The target is a CopC domain-containing protein from Marinobacterium, possibly one domain of it: MKTLKSIIAAGLIALSAPAIAHTDMMESHPMDGAMMMEPVKNVEMTFGMDVRLVNVRVIDSSNKPVSIGFSPMTEPAKNFSVPMPMLKPDTYKVDWTAMGEDGHKMTGSFQFMQH

The starting design is a helical minibinder of 67 residues: NEEVEEWGKAFAKLLEKNPEEYEKLGEAFIKTVEEEPDADDEQAKEDKEIAKAMKSYLKEYRKKKNQ

Predicted complex (target, then binder):
């Protein structure tokens, strides 16, 4: 039983290797394409591995950046919550840049609508 | 860009608290960005500005360390 636990742990690490580390493991709230009826106070992002979140940009439908108080290169984590200012009704694009512990850069984006 | 400036200040604080770690990570990020093909999207442009800010703060940190 103890060897099975060790094998499962090692197998999980192997299964979570670089092929999963790209954009496929990212989850967000708001979800990509979501229409949010309540005010979005935070944008939450989840990664399949520990990363450092280097940058987050929020852009409105007029291609204007939204000023946010993002603190970069936090401790490695899988989950991040980025506070938002009061968002007026609009479509927003969230661009993110993350870095793995080996220095590998990852980027992605998602959109949501604030009603 | 004001958000890149705030970003740079946060990096400088992290660098002061844990210089060995953030010096390495800063150098790795800068190298990755400088080796990327030029791209015209807004995300790539901002990542280049962040790399410039990191580079500037690393130079300033190294000057202080050598004093």
């Amino acid at each position: 039983m103890k060897t099975l636990k060790s094998i499962i742990a090692a197998g999980l690490i192997a299964l979570s290797a670089p092929a999963i580390a790209h954009t496929d493991m990212m989850e967000s709230h708001p979800m990509d394409g979501a229409m949010m009826m309540e005010p979005v106070k935070n944008v939450e992002m989840t990664f399949g591995m520990d990363v450092r979140l280097v940058n987050v940009r929020v852009i409105d439908s007029s291609n204007k950046p939204v000023s946010i108080g993002f603190s970069p290169m936090t401790e490695p984590a899988k989950n991040f919550s980025v506070p938002m200012p009061m968002l007026k009704p609009d479509t927003y694009k969230v661009d993110w840049t993350a870095m793995g512990e080996d220095g590998h850069k990852m980027t992605g984006s998602f959109q949501f609508m604030q009603h | 860009n004001e958000e890149v400036e705030e970003w740079g200040k946060a990096f400088a604080k992290l660098l002061e608290k844990n210089p060995e770690e953030y010096e390495k990570l800063g150098e790795a990020f800068i190298k990755t960005v400088e080796e990327e093909p030029d791209a015209d999207d807004e995300q790539a442009k901002e990542d280049k500005e962040i790399a410039k800010a990191m580079k500037s703060y690393l130079k300033e940190y190294r000057k202080k360390k050598n004093q």

The site combines a strand surface of the target, including Val54, Asn55, Thr97 and Met99, with a loop bearing Pro72. Charged target residues, among them Arg52, Arg57, Asp95 and Lys105, lie among these. The binder approaches with three helices and the loop between the second and third. Below, target residues are labelled as such, and all others are the binder's. All structures and effects come from computational prediction, and real binding may differ.

## Variant 1: position 28

With valine in place of Ala28, in helix 2, the design ranks worse. The alanine only grazes target Gly103, and the valine variant cannot be placed reliably on the target. A branched side chain may be too bulky here, or less comfortable in the helix.

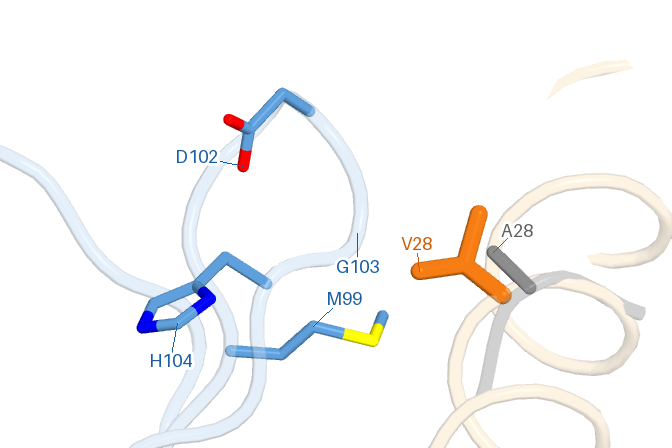
Valine in place of Ala28, laid onto the earlier pose near target Met99 and Gly103, with the old side chain gray, the new one orange and target residues blue. Dashes in these pictures mark polar contacts in a single prediction; some don't hold up in repeat predictions, and the text doesn't count them.

## Variant 2: position 32

Alanine in place of Thr32, in helix 2, is expected to help, and this becomes the best design so far. Both residues rest against target Lys105, but now the neighbouring Val33 reaches it too. The smaller side chain plausibly lets the helix settle around the lysine's hydrocarbon stem, and alanine also favors helix formation.

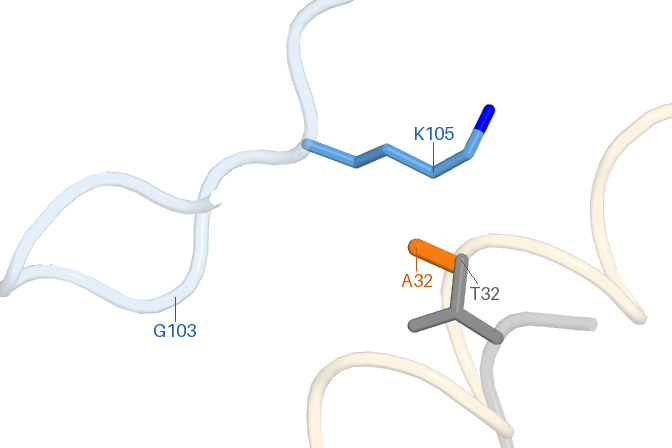
Alanine in place of Thr32, beside target Gly103 and Lys105.

## Variant 3: positions 21 and 43

Aspartate in place of Glu21 (helix 2) and glutamate in place of Gln43 (helix 3) leave the ranking essentially unchanged, and neither is kept. Position 21 trades a faint contact with target Arg52 for one with target Thr74. Glu43 still touches target Thr107, but lacks the glutamine's hydrogen bonds to the backbone of target Trp96 and Gly108, and brings negative charge near target Asp95. These apparent costs are either small or offset by the other mutation.

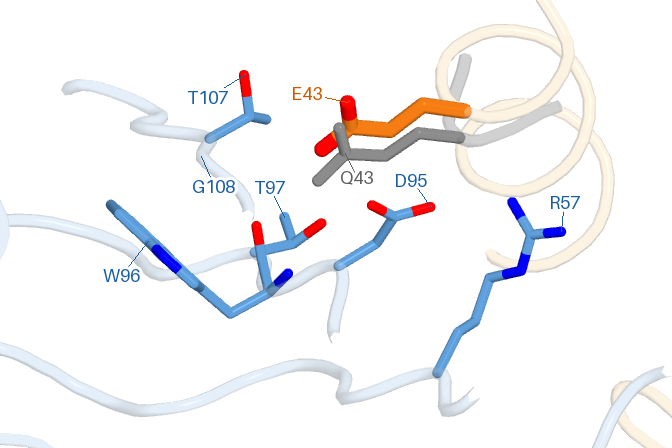
Glutamate in place of Gln43, among target Asp95, Trp96, Thr107 and Gly108.

## Variant 4: positions 36 and 50

Predicted affinity is lower with aspartate in place of Glu36, in the loop, and alanine in place of Ile50, in helix 3. Glu36 forms a salt bridge with target Lys105, whereas the shorter aspartate finds no stable partner. Ile50 lies against target Asn55, which alanine scarcely reaches, and Glu46 also loses its hydrogen bond to that asparagine. Either shortening could account for the decline.

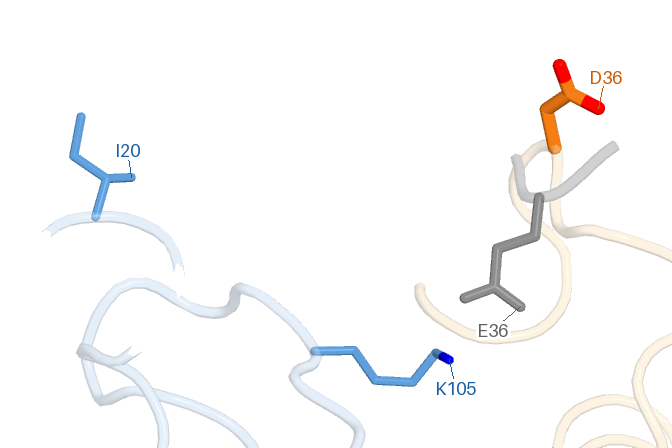
Aspartate in place of Glu36, with target Lys105.

## Variant 5: position 33

A design with leucine in place of Val33, in helix 2, ranks far worse. Valine sits against target Lys105, while the leucine variant has no dependable binding position. One added carbon and a different branch point may be more than this space accepts.

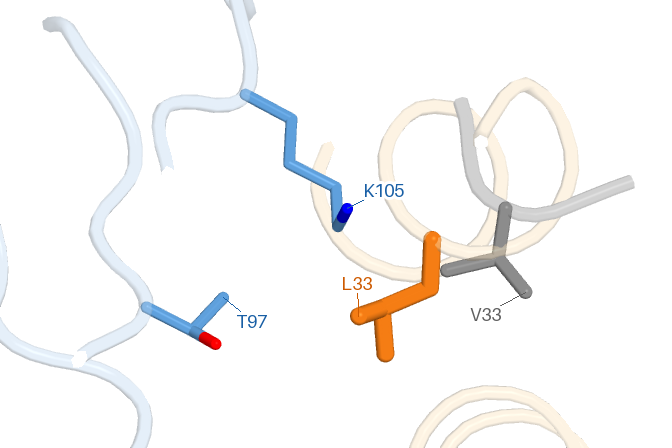
Leucine in place of Val33, laid onto the earlier pose near target Thr97 and Lys105.

## Variant 6: positions 7 and 10

Tyrosine in place of Trp7 and asparagine in place of Ala10, both in helix 1, give a much higher predicted affinity, and this is now the best design so far. Like tryptophan, the tyrosine hydrogen-bonds to the backbone of target Val54 and touches target Phe70 and Pro72, though its other packing shifts from target Val54 to Asn55.

Where Ala10 simply touches target Pro72, Asn10 hydrogen-bonds to target Ser71 and the backbone of target Phe70. An amide suits a loop's exposed polar groups, so these bonds may contribute, but the two mutations share the credit. The gain comes despite lost contacts from Ala32 and Asp47 to target Lys105.

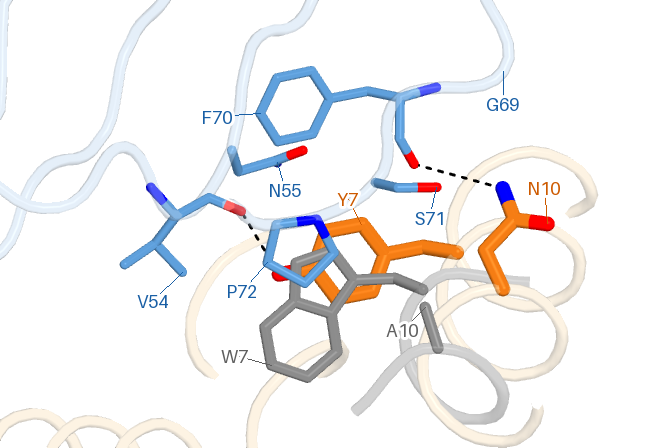
Tyrosine in place of Trp7 and asparagine in place of Ala10, with target Val54, Asn55, Phe70, Ser71 and Pro72.

## Variant 7: positions 22 and 42

Lysine in place of Tyr22 (helix 2), together with arginine in place of Glu42 (helix 3), is expected to hurt badly. The tyrosine lies against target Pro72 and Thr74 and hydrogen-bonds to the proline's backbone. Lysine keeps only the threonine contact, and Asn10 loses its bond to target Ser71. Position 42, previously just brushing target Arg57, gains a salt bridge with target Asp95 but approaches the like-charged target Lys93. Lost ring contacts and repulsion may both matter.

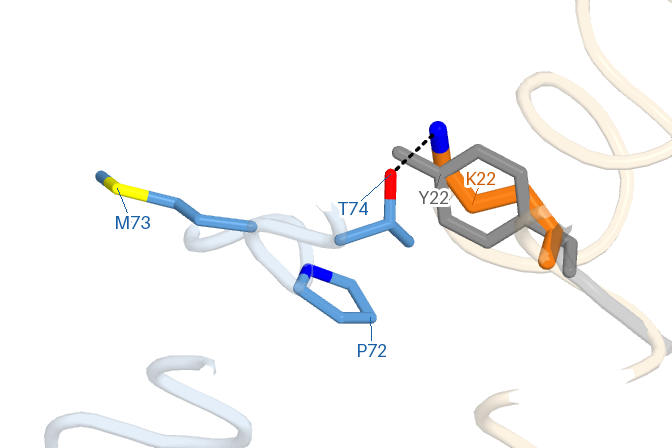
Lysine in place of Tyr22, beside target Pro72, Met73 and Thr74.

## Variant 8: positions 29 and 43

The ranking falls sharply with tyrosine in place of Phe29 and methionine in place of Gln43. From helix 2, Phe29 covers target Val54, Thr97, Met99 and Lys105. Tyrosine loses the methionine contact and brings a hydroxyl to a largely nonpolar patch. Met43 still meets target Asp95 and Thr107 but gives up the hydrogen bond to the backbone of target Trp96. Glutamate lost that bond without a net penalty, which casts suspicion on Tyr29 without isolating it.

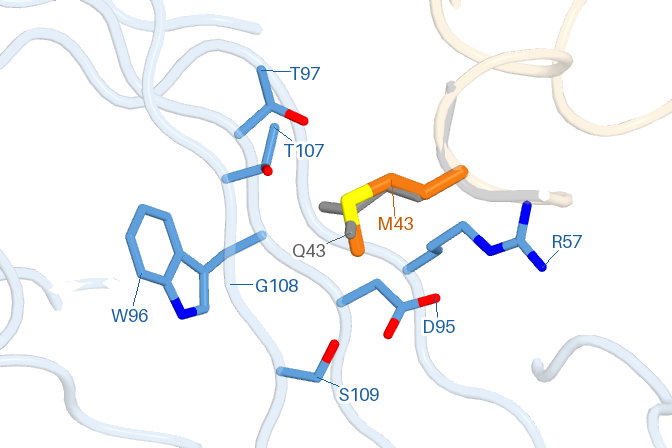
Methionine in place of Gln43, among target Asp95, Trp96 and Thr107.

## Variant 9: position 7

With valine in place of Tyr7, predicted affinity is lower. Valine still touches target Asn55 and Pro72, but loses target Phe70 and the hydrogen bond to the backbone of target Val54. Other helix 1 contacts rearrange, with Asn10 switching its backbone partner from target Phe70 to Pro72. A large ring seems better able to span the gap between strand and loop.

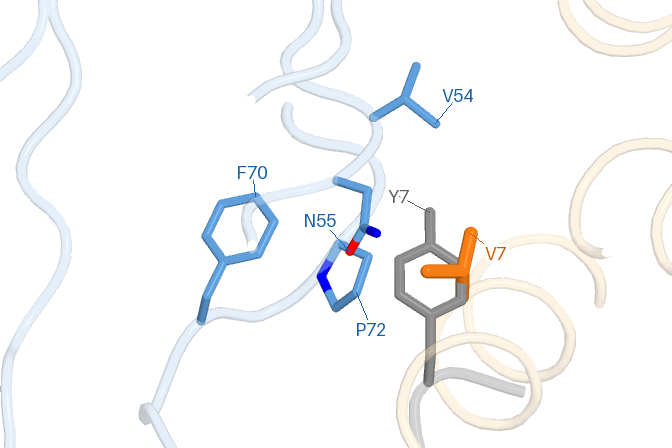
Valine in place of Tyr7, with target Val54, Asn55, Phe70 and Pro72.

## Variant 10: positions 25 and 50

Phenylalanine in place of Leu25, in helix 2, and leucine in place of Ile50 make a variant that ranks worse. The ring keeps the leucine's contacts with target Arg52, Pro72 and Thr74 and adds target Val54 and Met99, while Leu50 still meets target Asn55. However, Tyr22 loses both its packing and its hydrogen bond at target Pro72. The larger residue may gain its contacts at a neighbour's expense.

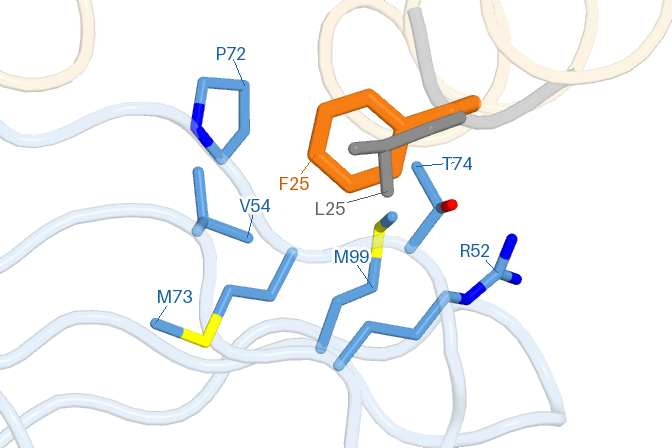
Phenylalanine in place of Leu25, among target Arg52, Val54, Pro72, Thr74 and Met99.

## Variant 11: positions 3 and 21

Glutamine in place of Glu3, in helix 1, and leucine in place of Glu21 lower predicted affinity greatly. The glutamates touch target Pro65 and Thr74 respectively, and without them the model gives no trustworthy arrangement of the complex. Two negative charges disappear, but the modest contacts involved do not explain so large a fall.

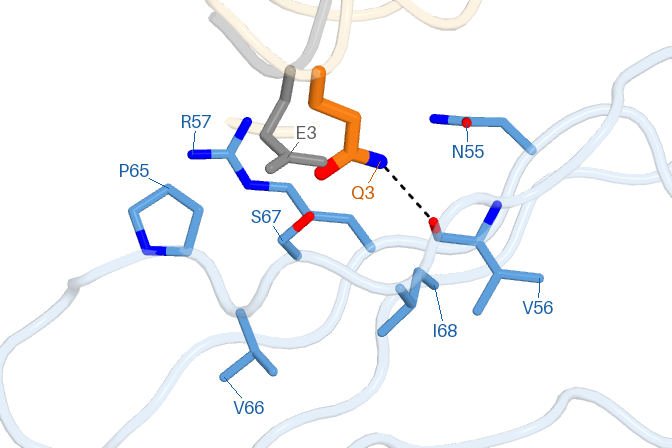
Glutamine in place of Glu3, near target Arg57 and Pro65.

## Variant 12: position 21

With proline in place of Glu21, the design ranks better and takes over as the best design so far. Proline touches target Thr74 just as glutamate does, so the contacts offer no explanation. Near the start of a helix, where proline is often tolerated, its rigid ring may steady the backbone. Negative charge is evidently not required here.

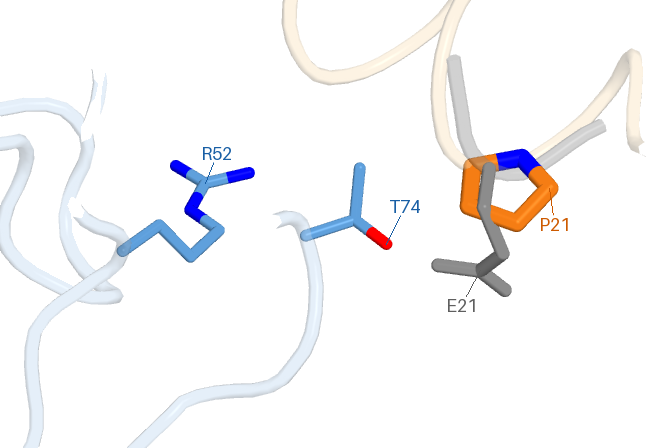
Proline in place of Glu21, beside target Arg52 and Thr74.

## Variant 13: position 11

Valine in place of Phe11, in helix 1, is expected to hurt. It makes firmer contact with target Pro72 than the phenylalanine, which only skims it. Yet Tyr22 loses its hydrogen bond to that proline's backbone, and Phe29 loses target Thr97, even as Glu3 gains a salt bridge with target Arg57. Phe11 may serve mainly to support the binder's own helices.

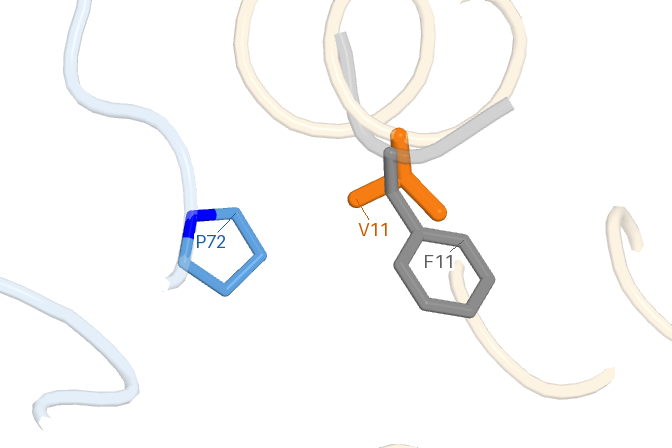
Valine in place of Phe11, beside target Pro72.

## Variant 14: positions 7 and 46

Predicted affinity holds about level with phenylalanine in place of both Tyr7 and Glu46, and the pair is not kept. Phe7 lacks the hydrogen bond to target Val54 and the contact with target Phe70, but lies against target Val54, Asn55 and Pro72. In helix 3, Phe46 meets target Arg57 as the glutamate does, and Glu3 gains a salt bridge to that arginine. Set beside the valine result, this suggests that the ring at position 7 matters more than its hydroxyl, although compensation is possible.

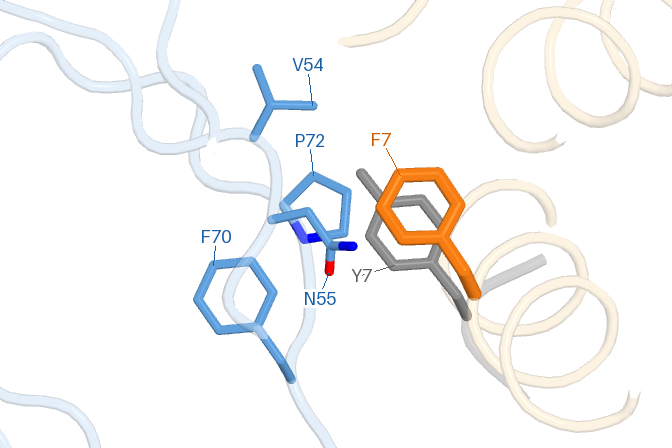
Phenylalanine in place of Tyr7, with target Val54, Asn55, Phe70 and Pro72.

## Variant 15: positions 25 and 50

Tyrosine in place of Leu25 and threonine in place of Ile50 produce a far worse ranking. The original residues contact target Arg52 and Thr74, and target Asn55, respectively, whereas the variant's placement is too uncertain to interpret. Crowding at 25 would fit the phenylalanine result, but a smaller, more polar residue at 50 could also be responsible.

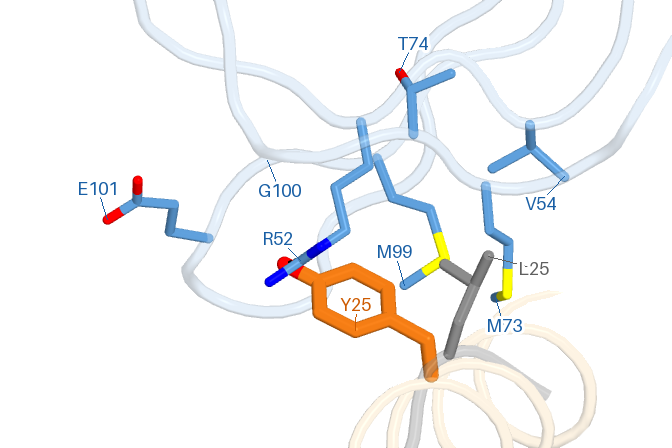
Tyrosine in place of Leu25, laid onto the earlier pose near target Arg52, Val54, Thr74 and Met99.

## Variant 16: position 22

Predicted affinity is much lower with asparagine in place of Tyr22. The tyrosine's contacts with target Pro72 and Thr74, including its backbone hydrogen bond, give way to a hydrogen bond with target Arg52. The binder shifts, and Tyr7 loses its hold on target Val54 and Phe70. This single mutation suggests that Tyr22 helps position the whole binder.

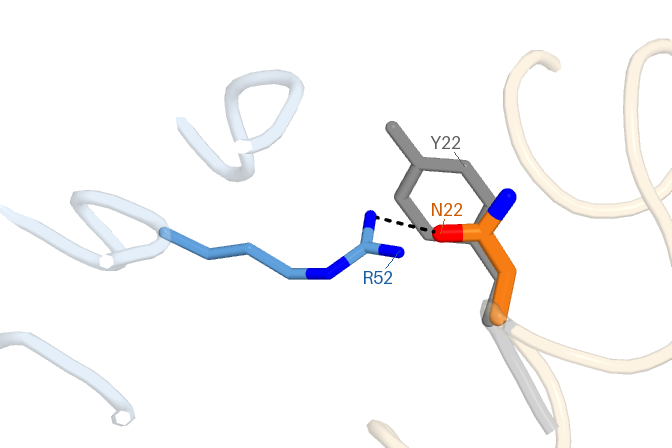
Asparagine in place of Tyr22 near target Arg52, with the earlier binder laid onto the new pose.

## Variant 17: position 43

Histidine in place of Gln43 makes no appreciable difference to the ranking and is not adopted. It preserves the contacts with target Asp95 and Thr107 and the hydrogen bond to the backbone of target Trp96. It also leans on that tryptophan and hydrogen-bonds to target Thr97. The additions bring no net benefit, perhaps because polar groups must give up water to make such bonds.

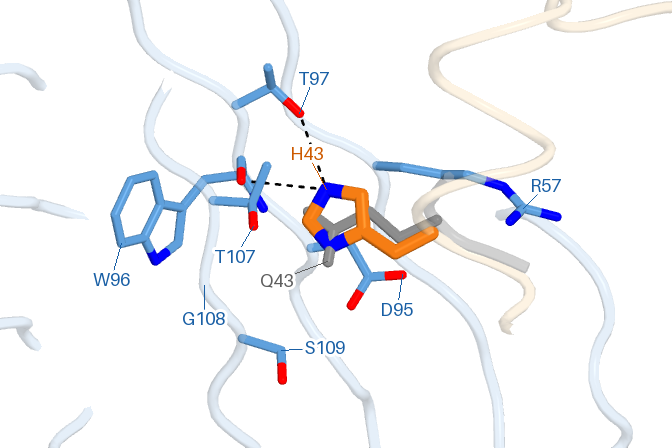
Histidine in place of Gln43, among target Asp95, Trp96, Thr97 and Thr107.

## What the target favors

The best design overall is variant 12, carrying Tyr7, Asn10, Pro21 and Ala32. It ranks far better than the start, and its interface is predicted with confidence.

Its sequence is: NEEVEEYGKNFAKLLEKNPEPYEKLGEAFIKAVEEEPDADDEQAKEDKEIAKAMKSYLKEYRKKKNQ

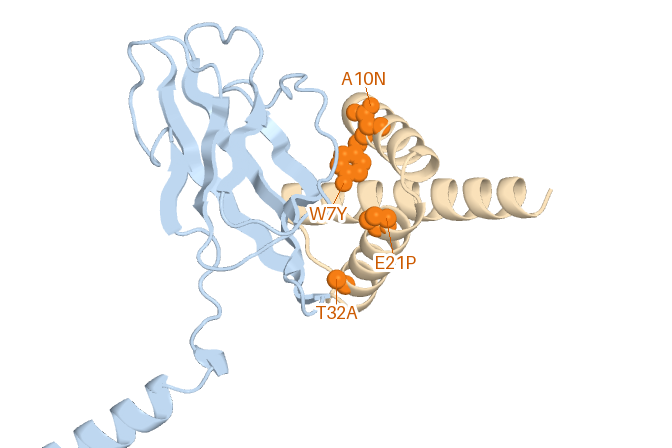
The final complex, with the target pale blue, the binder pale orange and side chains that differ from the start as orange spheres.

At the target's loop around Pro72, the predictions favor an aromatic ring at binder position 7 and tyrosine at 22. Asn10, introduced together with Tyr7, supplies hydrogen bonds to the loop. Proline suits position 21, and Phe11 is favored over valine despite its slight target contact.

Over the target's strands, the favored arrangement has Phe29 on the patch around target Val54 and Met99, flanked by Leu25 and compact residues: Ala28, Ala32 and Val33. Glu36 and Asp47 form salt bridges with target Lys105, and Ile50 covers target Asn55. Position 43 accepts glutamine or histidine equally. Support for Leu25, Phe29, Glu36 and Ile50 comes from paired mutations, and Asp47 is untested.

The predictions discourage extra bulk at 28 and 33, and probably 25, as well as small replacements for the rings at 7, 11 and 22. New contacts tend to bring no predicted benefit when established ones are lost alongside them.